# Case study: a minibinder for inositol-polyphosphate 5-phosphatase

The target is inositol-polyphosphate 5-phosphatase from *Oppiella nova*.

Target sequence: MCVLMSSVKALLVTANVGSLFAAAEDNSEPLLLSWIARFKDTLLSLRPQFVALHCQEVGGKSEVESRRTPPFVRALLNAFSEQDFPSARLFVDQLLSRDDAFTALANAYFVHKSLAENAFIFNFKEQRFESVGGREVHSGDIEDNAFKDKRKFPQHFFPQCQWSRKGFMRTRWRLREGVAFDLINVHL

Starting binder, the first parent sequence: RVYIYKYGDVYVVIVRVDDGDEKRYVIVLVLKKKGDSPFFGIAVLELTSDPDEVKLEYLEEFEI

Folding the sequences together gives this model.
């Protein structure tokens, strides 16, 4: 239905976070906290109602570095909870064992309380929009998750890269009565 | 139907897609990696109930 507020302010962020995961052990937490603090400043300055955070190289290059993924996710969730974003959808590809599918992409979406029950994510399997309430974190093997379309680019596109993690992860959204939009996290 | 905006090493590509009677936008933020510092690109969009209007209000990049 038509409402007086006909627009939504959206913040779209792309970030290659490989250096957060590759940091030396004694600098890992300080660097993460500094990155989170800068992100919090951005939220306070811009005051968006919807945030899409697209990250590349999440979990680094090794099992040791990938152990930093849970603290990374927790820091994000805490930061947005503090800023009145009670609803979230996170899709974190951590399937390191599948060379034909692994992208190290993370798509994180946060919905401000002012949009409560008026943010919709597309279910690609059922071909319909579903309302977003509460927080859902999908991490690890997300291949069969219906709310994203993830593809790894063929390895031969990157012959100088011994183990490519290039690909994309797409979601589709509708906010209030707005037009649908696809958001694509891409690592080229 | 394709809009491309650039600020530093951040690109925003917005594509209007019309599949029959349904219209949507496809939005991609592309960030060219710079060295080993964590950094990010941001875009602020105004999304309206008008199916013909998506406005890019702000585009920035910065490092930590």
């Amino acid at each position: 239905m038509c409402v007086l507020m006909s627009s939504v302010k959206a913040l779209l962020v792309t970030a290659n976070v490989g250096s957060l995961f590759a940091a030396a052990e004694d600098n890992s937490e300080p660097l993460l906290l500094s990155w989170i603090a800068r992100f919090k400043d951005t939220l306070l300055s811009l005051r968006p109602q919807f945030v899409a955070l697209h990250c590349q190289e999440v979990g680094g290059k090794s099992e040791v570095e990938s152990r930093r993924t849970p603290p990374f996710v927790r820091a994000l969730l805490n930061a947005f909870s503090e800023q009145d974003f009670p609803s979230a959808r996170l899709f974190v590809d951590q399937l390191l064992s599948r060379d034909d599918a692994f992208t190290a992409l993370a798509n994180a979406y946060f919905v401000h309380k002012s949009l409560a029950e008026n943010a919709f994510i597309f279910n690609f399997k059922e071909q319909r929009f579903e309302s977003v309430g509460g927080r859902e974190v999908h991490s690890g093997d997300i291949e069969d998750n219906a709310f994203k379309d993830k593809r790894k680019f063929p390895q031969h596109f990157f012959p100088q890269c011994q183990w490519s993690r290039k690909g994309f992860m797409r979601t589709r959204w509708r906010l209030r009565e707005g037009v649908a939009f696809d958001l694509i996290n891409v690592h080229l | 139907r394709v809009y491309i905006y650039k600020y530093g090493d951040v690109y925003v590509v917005i594509v209007r897609v019309d599949d029959g009677d349904e219209k949507r936008y496809v939005i991609v933020l592309v960030l060219k990696k710079k060295g080993d510092s964590p950094f990010f690109g941001i875009a602020v969009l105004e999304l309206t109930s008008d199916p013909d209007e998506v406005k890019l209000e702000y585009l920035e990049e910065f490092e930590i």

Every structure and every outcome below is a prediction model's view of the interface; nothing here was measured in a laboratory.

## Trial 1: F40Y/L47S

Both edits fell on the binder's fourth strand. F40 packed against target residues V13, A15, W35 and R38. L47 packed on target A10 and F181 and shared a backbone hydrogen bond with V8.

Looking at F40Y/L47S, the predicted binding verdict was neutral, and the parent sequence was kept. Y40 retained only its contact with A15. S47 kept the backbone bond and gained a hydrogen bond to target R176, which may have offset some of the lost packing. The two effects cannot be separated.

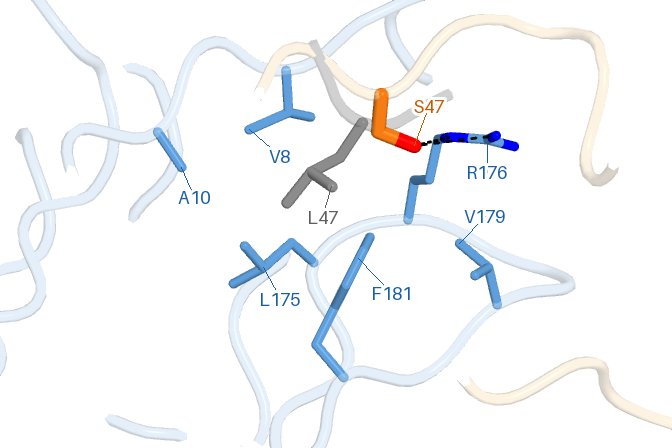
Close-up of L47S, with the old side chain gray, the new one orange and the target's residues blue, among them V8, A10, R176 and F181. Each close-up shows one of several predicted models, with close polar atoms joined by dashes; the text counts only contacts that most of the models share.

## Trial 2: I64Y

I64 sits in the loop at the binder's C-terminal end, where it packed on target S34, W35 and R38.

Variant I64Y on the binder: predicted affinity matched that of the parent sequence, which stayed in place. Y64 kept all three contacts and added hydrogen bonds to S34, to both its side chain and its backbone. Elsewhere, binder S49 lost its backbone bond with target S6. The tyrosine is larger and partly polar, which suits S34, but the losses may have offset that benefit.

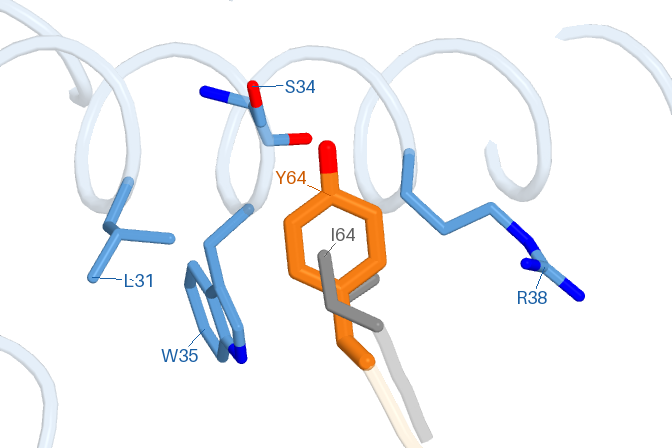
Close-up of I64Y beside target residues L31, S34, W35 and R38.

## Trial 3: I42L/L47M

Both residues lie on the fourth strand. I42 packed on target L11 and V13, while L47 packed on A10 and F181 and paired with V8 through its backbone.

Per the model, binding after I42L/L47M moved neither up nor down relative to the parent sequence, which was retained. L42 held the same two contacts. M47 kept the backbone bond and the F181 contact but exchanged A10 for V8. All four side chains are hydrophobic and of similar size, which probably explains the small effect.

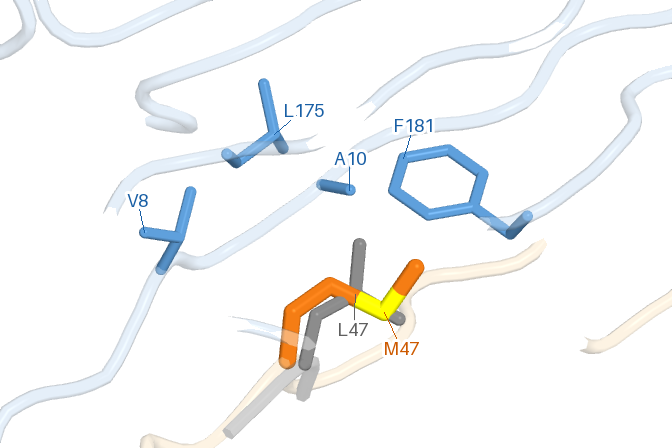
Close-up of L47M beside target residues V8, A10, L175 and F181.

## Trial 4: L29V

L29, on the binder's third strand, packed on target L12, V13 and T14.

With L29V made, the binder was predicted to bind the target equally well, and the parent sequence did not change. V29 still reached L12 and T14 but no longer V13. The shorter side chain remained hydrophobic, which likely sufficed for this nonpolar patch.

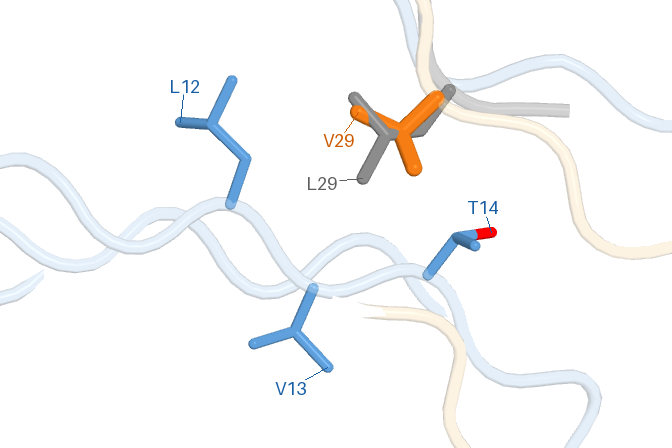
Close-up of L29V beside target residues L12, V13 and T14.

## Trial 5: S49D

S49 lies in the loop after the fourth strand, where its backbone bonded with that of target S6.

Looking at S49D, the predicted binding verdict was favorable relative to the parent sequence, and D49 was carried forward. The backbone bond survived and the side chain made no new contact, so the contacts do not explain the gain. The added negative charge may suit the neighborhood of target R176, although no salt bridge formed.

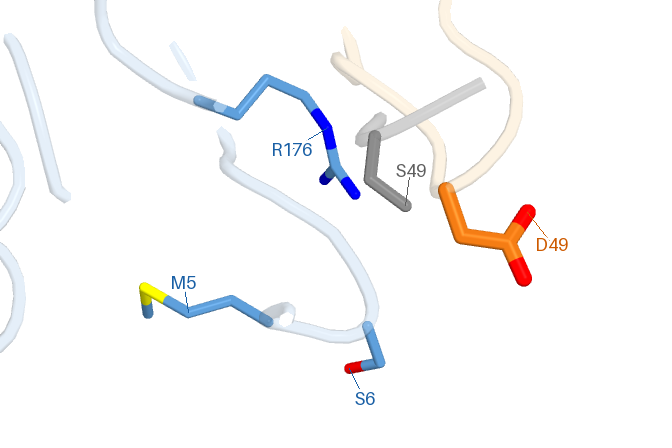
Close-up of S49D beside target residues M5, S6 and R176, with the old binder laid onto the new pose.

## Trial 6: P51A

P51, in the same loop, made only slight contact with target G178 and V179.

Variant P51A on the binder: predicted affinity decreased relative to the parent sequence, so the edit was dropped. A51 grazed R176 as well as G178 and V179, so local contact was not reduced. Farther away, binder P38 lost its packing on target L31. These contacts do not clearly account for the result.

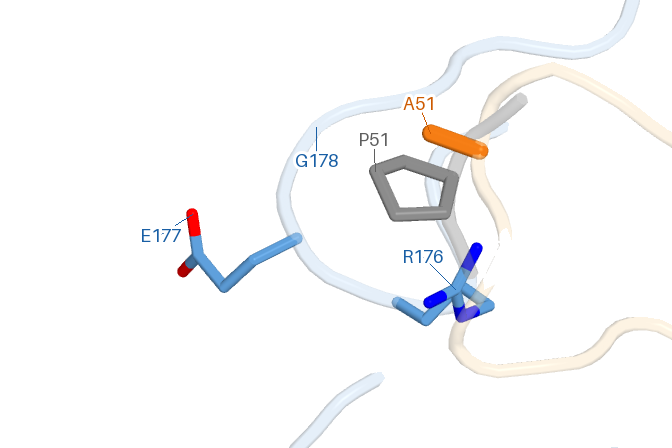
Close-up of P51A beside target residues R176, E177 and G178.

## Trial 7: Y58E

Y58, on the binder's fifth strand, had no lasting contact with the target.

Per the model, binding after Y58E moved downward relative to the parent sequence, which was kept. E58 lightly touched target L46, a poor partner for a charged side chain. Binder P38 also lost target L31, and binder F40 lost target R38. The mismatch at L46 may have contributed.

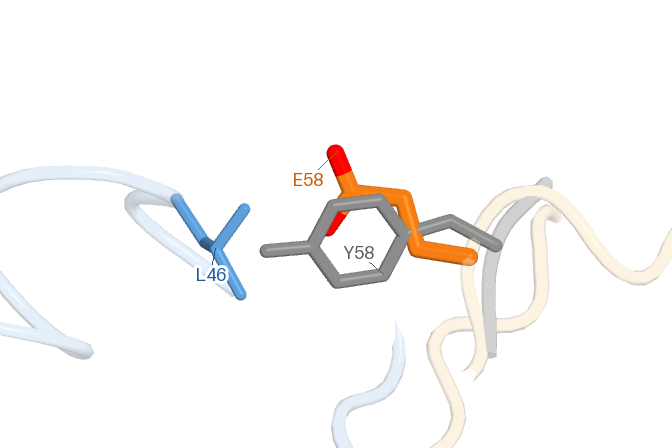
Close-up of Y58E beside target residue L46.

## Trial 8: A43I/D49S

A43, on the fourth strand, shared a backbone hydrogen bond with target L12. D49 did the same with S6, and D49S restored the original serine.

With A43I/D49S made, the binder was predicted to bind the target worse, and the parent sequence stood. Both backbone bonds persisted. Binder E60 gained a salt bridge with target R38, but E46 lost its hydrogen bond to S7. Loss of the negative charge at position 49 fits the prediction for S49D, while the share due to A43I remains unknown.

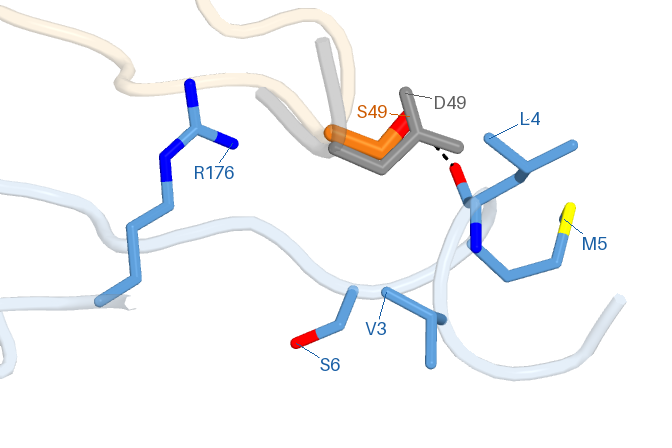
Close-up of D49S beside target residues V3, L4, M5, S6 and R176.

## Trial 9: L45E/E57V

L45, on the fourth strand, packed on target L12 and paired with A10 through its backbone. Binder E57, on the fifth strand, only brushed target K9.

Looking at L45E/E57V, the predicted binding verdict was unfavorable relative to the parent sequence, which was retained. E45 lost both of its former interactions and merely grazed V8, K9 and A10; V57 had no steady contact. A charged side chain is a poor substitute for leucine beside L12, a likely factor, though the pair leaves the blame unassigned.

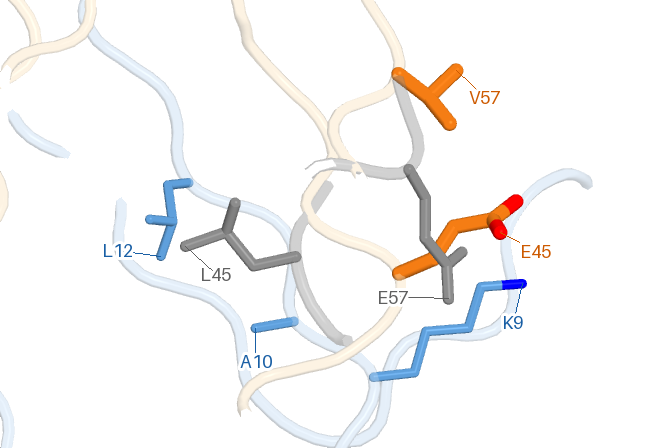
Close-up of L45E and E57V beside target residues K9, A10 and L12.

## Trial 10: F62V

F62, on the fifth strand, packed on target R38.

Variant F62V on the binder: predicted affinity increased relative to the parent sequence, and V62 was carried forward. The smaller side chain still packed on R38. Binder F40 gained contact with target F39, and D49 with M5, while P38 lost L31. Valine's smaller size may have eased the local fit, but the contacts do not prove it.

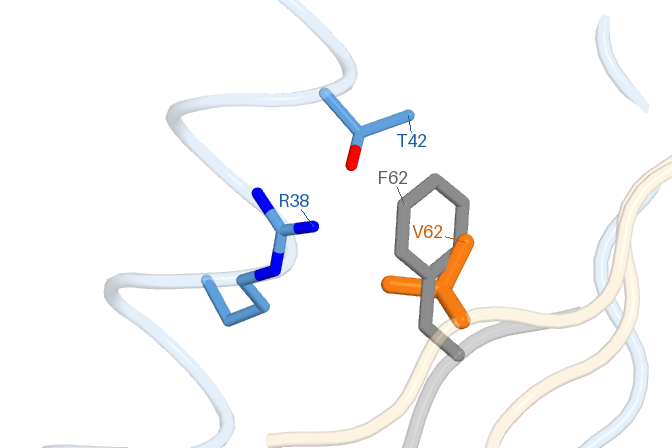
Close-up of F62V beside target residues R38 and T42.

## Trial 11: E22P/V54T

E22, on the third strand, formed a salt bridge with target R174 and packed on G178 and V179. V54, on the fifth strand, packed on F181.

Per the model, binding after E22P/V54T moved far downward relative to the parent sequence, which was kept. P22 still packed on G178 and V179 but lost the salt bridge, and T54 lost F181. Removing a charge pair and a hydrophobic contact together plausibly hurt, but neither edit can be singled out.

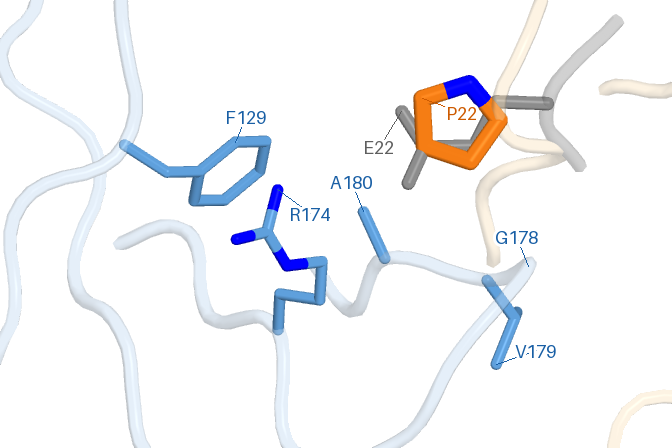
Close-up of E22P beside target residues F129, R174, G178, V179 and A180.

## Trial 12: Y25P

Y25, on the third strand, packed on target V179 and F181 and formed backbone hydrogen bonds with A180 and D182.

With Y25P made, the binder was predicted to bind the target worse, and the parent sequence remained. P25 kept F181 and the bond with D182 but lost V179 and the bond with A180. Neighboring binder K23 lost its backbone bonds with G178 and A180. Proline generally disrupts strand pairing, the likely cause here.

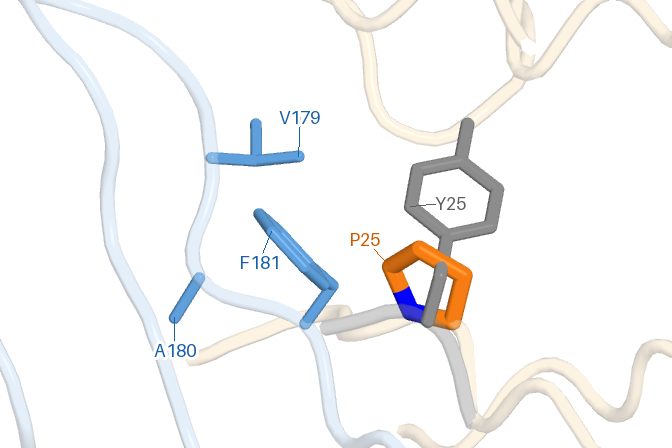
Close-up of Y25P beside target residues V179, A180 and F181.

## Trial 13: E46G/D49W

E46, on the fourth strand, packed on target S7 and hydrogen-bonded to it. D49, in the loop that follows, packed on M5.

Looking at E46G/D49W, the predicted binding verdict was strongly unfavorable relative to the parent sequence, which was retained. G46 only skimmed V8, and W49 made slight contact with L4, S6, E177 and G178. Binder K23 again lost its backbone bonds with G178 and A180. Glycine has no side chain to replace glutamate's interaction with S7, one probable loss; the tryptophan's share is unresolved.

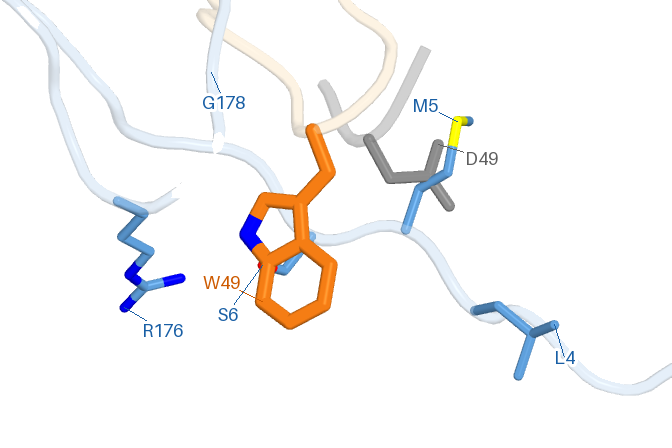
Close-up of D49W beside target residues L4, M5, S6, R176 and G178.

## Trial 14: F39D/P51A

Binder F39, in the loop before the fourth strand, lightly touched target A15 and W35. P51 did the same with R176, G178 and V179.

Variant F39D/P51A on the binder: predicted affinity increased relative to the parent sequence, and both edits were carried forward. D39 grazed T14 and A15, while A51 had no steady contact. Elsewhere, binder K33 gained a salt bridge with target E57, and the backbones of D36 and P38 gained hydrogen bonds to S19 and W35. P51A alone had been predicted to weaken an earlier parent, so F39D may matter more, but it was never isolated.

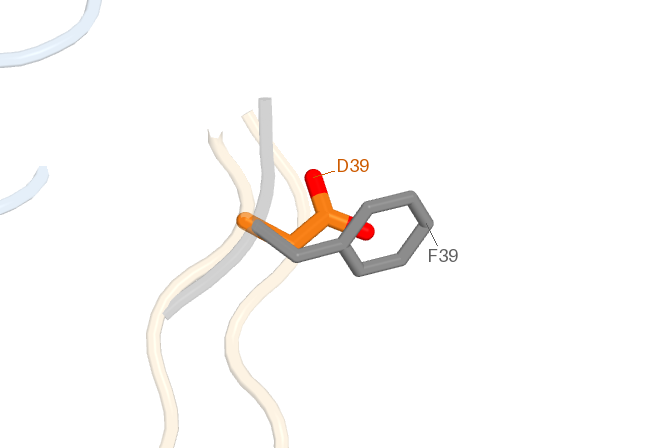
Close-up of F39D, where no target residue lies close enough to be drawn.

## Trial 15: L29V

This edit returned on the new parent sequence, in which L29 again packed on target L12, V13 and T14.

Per the model, binding after L29V moved neither up nor down relative to the parent sequence, which did not change. V29 once more kept L12 and T14 and gave up V13. The repeat supports the earlier inference that either hydrophobic side chain serves here.

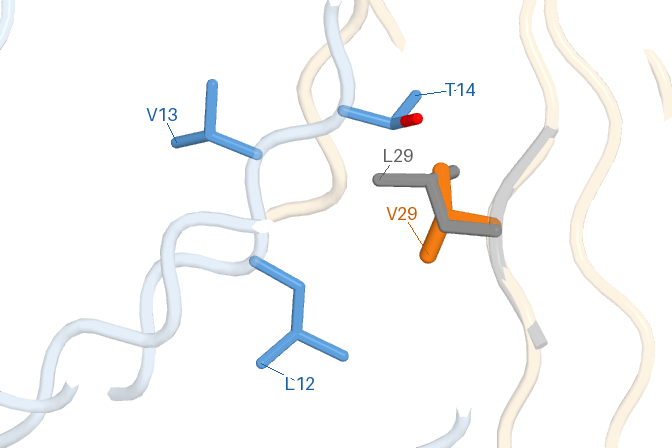
Close-up of L29V on the later parent sequence, beside target residues L12, V13 and T14.

## Trial 16: I42P

I42, on the fourth strand, packed on target L11 and V13.

With I42P made, the binder was predicted to bind the target much worse, and the parent sequence was kept. P42 only brushed L11, L12 and V13. Binder K33 lost its salt bridge with target E57, and F40 lost A15 and T42, although L31 gained T14 and A15. Proline's poor fit within a paired strand is the probable cause.

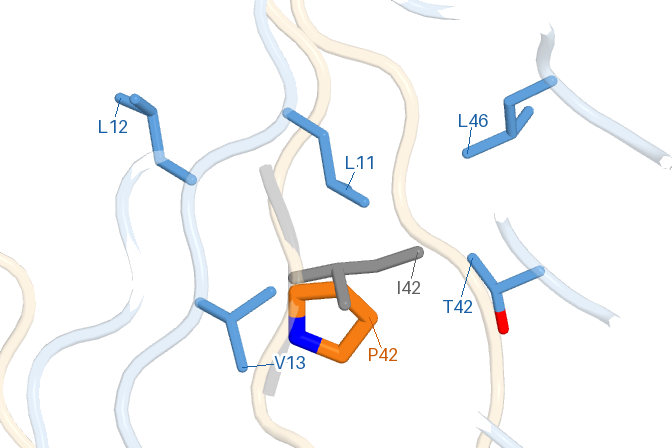
Close-up of I42P beside target residues L11, L12, V13, T42 and L46.

## Trial 17: I42P/L45V

I42 again packed on target L11 and V13. L45 packed on L12 and shared a backbone bond with A10.

Looking at I42P/L45V, the predicted binding verdict was strongly unfavorable relative to the parent sequence, which stood. V45 preserved both of leucine's interactions, whereas P42 barely met L11 and L12. Since I42P alone had brought a similarly large predicted loss, proline probably accounts for much of this one.

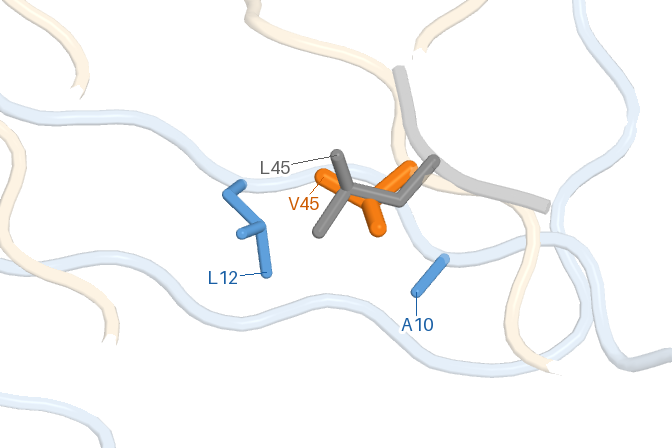
Close-up of L45V beside target residues A10 and L12.

## Trial 18: I64V

I64, in the C-terminal loop, packed on target S34, W35 and R38.

Variant I64V on the binder: predicted affinity matched that of the parent sequence, which was retained. V64 kept W35 and R38 but lost S34, while binder K33 gained a hydrogen bond to target N16. The smaller side chain was still hydrophobic, which may be enough beside W35.

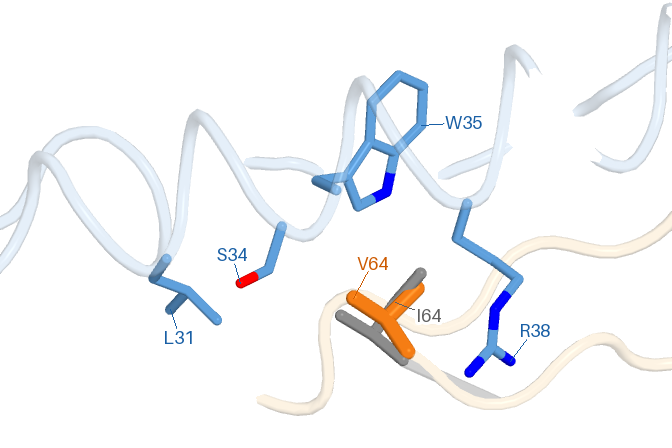
Close-up of I64V beside target residues L31, S34, W35 and R38.

## The final design

The overall best was the parent sequence established in trial 14, carrying S49D, F62V, F39D and P51A. It was predicted to bind far better than the starting design, with a confidently modelled interface. Whether it binds in reality is unknown.

Final binder: RVYIYKYGDVYVVIVRVDDGDEKRYVIVLVLKKKGDSPDFGIAVLELTDDADEVKLEYLEEVEI

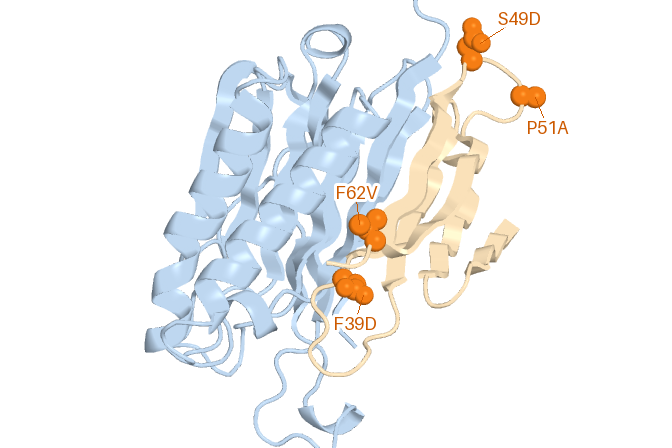
The whole final complex, with the target pale blue, the binder pale orange and the side chains that differ from the start shown as orange spheres.

## What this target wants from a binder

The predictions favor a binder that lays its third and fourth strands along the target's own strands. Binder positions 23, 25 and 27 pair through their backbones with target residues 178 to 184, and positions 41, 43, 45 and 47 with target residues 8 to 14. Proline is best avoided within these strands: it was predicted to be harmful at 25 and, more severely, at 42.

Between the backbone bonds, the predictions favor hydrophobic side chains. Leucine and valine served equally at 29, and isoleucine should stay at 42, where leucine was tolerated alongside another edit. At 45, leucine or valine can pack on target L12; glutamate lost that contact in an unfavorable pair. Position 47 appears more permissive, since serine and methionine each appeared in neutral pairs. At 64, isoleucine, valine and tyrosine were predicted to be equivalent beside target W35 and R38.

Charge belongs at the edges. E22 pairs with target R174, and E46 bonds to S7; pairs of edits that removed either were predicted to be far worse, though neither loss was isolated. Aspartate was favored over serine at 49, while tryptophan there appeared only in a very unfavorable pair. Glutamate at 58, near target L46, is best avoided.

Valine was favored over phenylalanine at 62, beside target R38. Aspartate at 39 with alanine at 51 was favored as a pair, but alanine at 51 alone was not, so those two are best kept together until each is tested separately.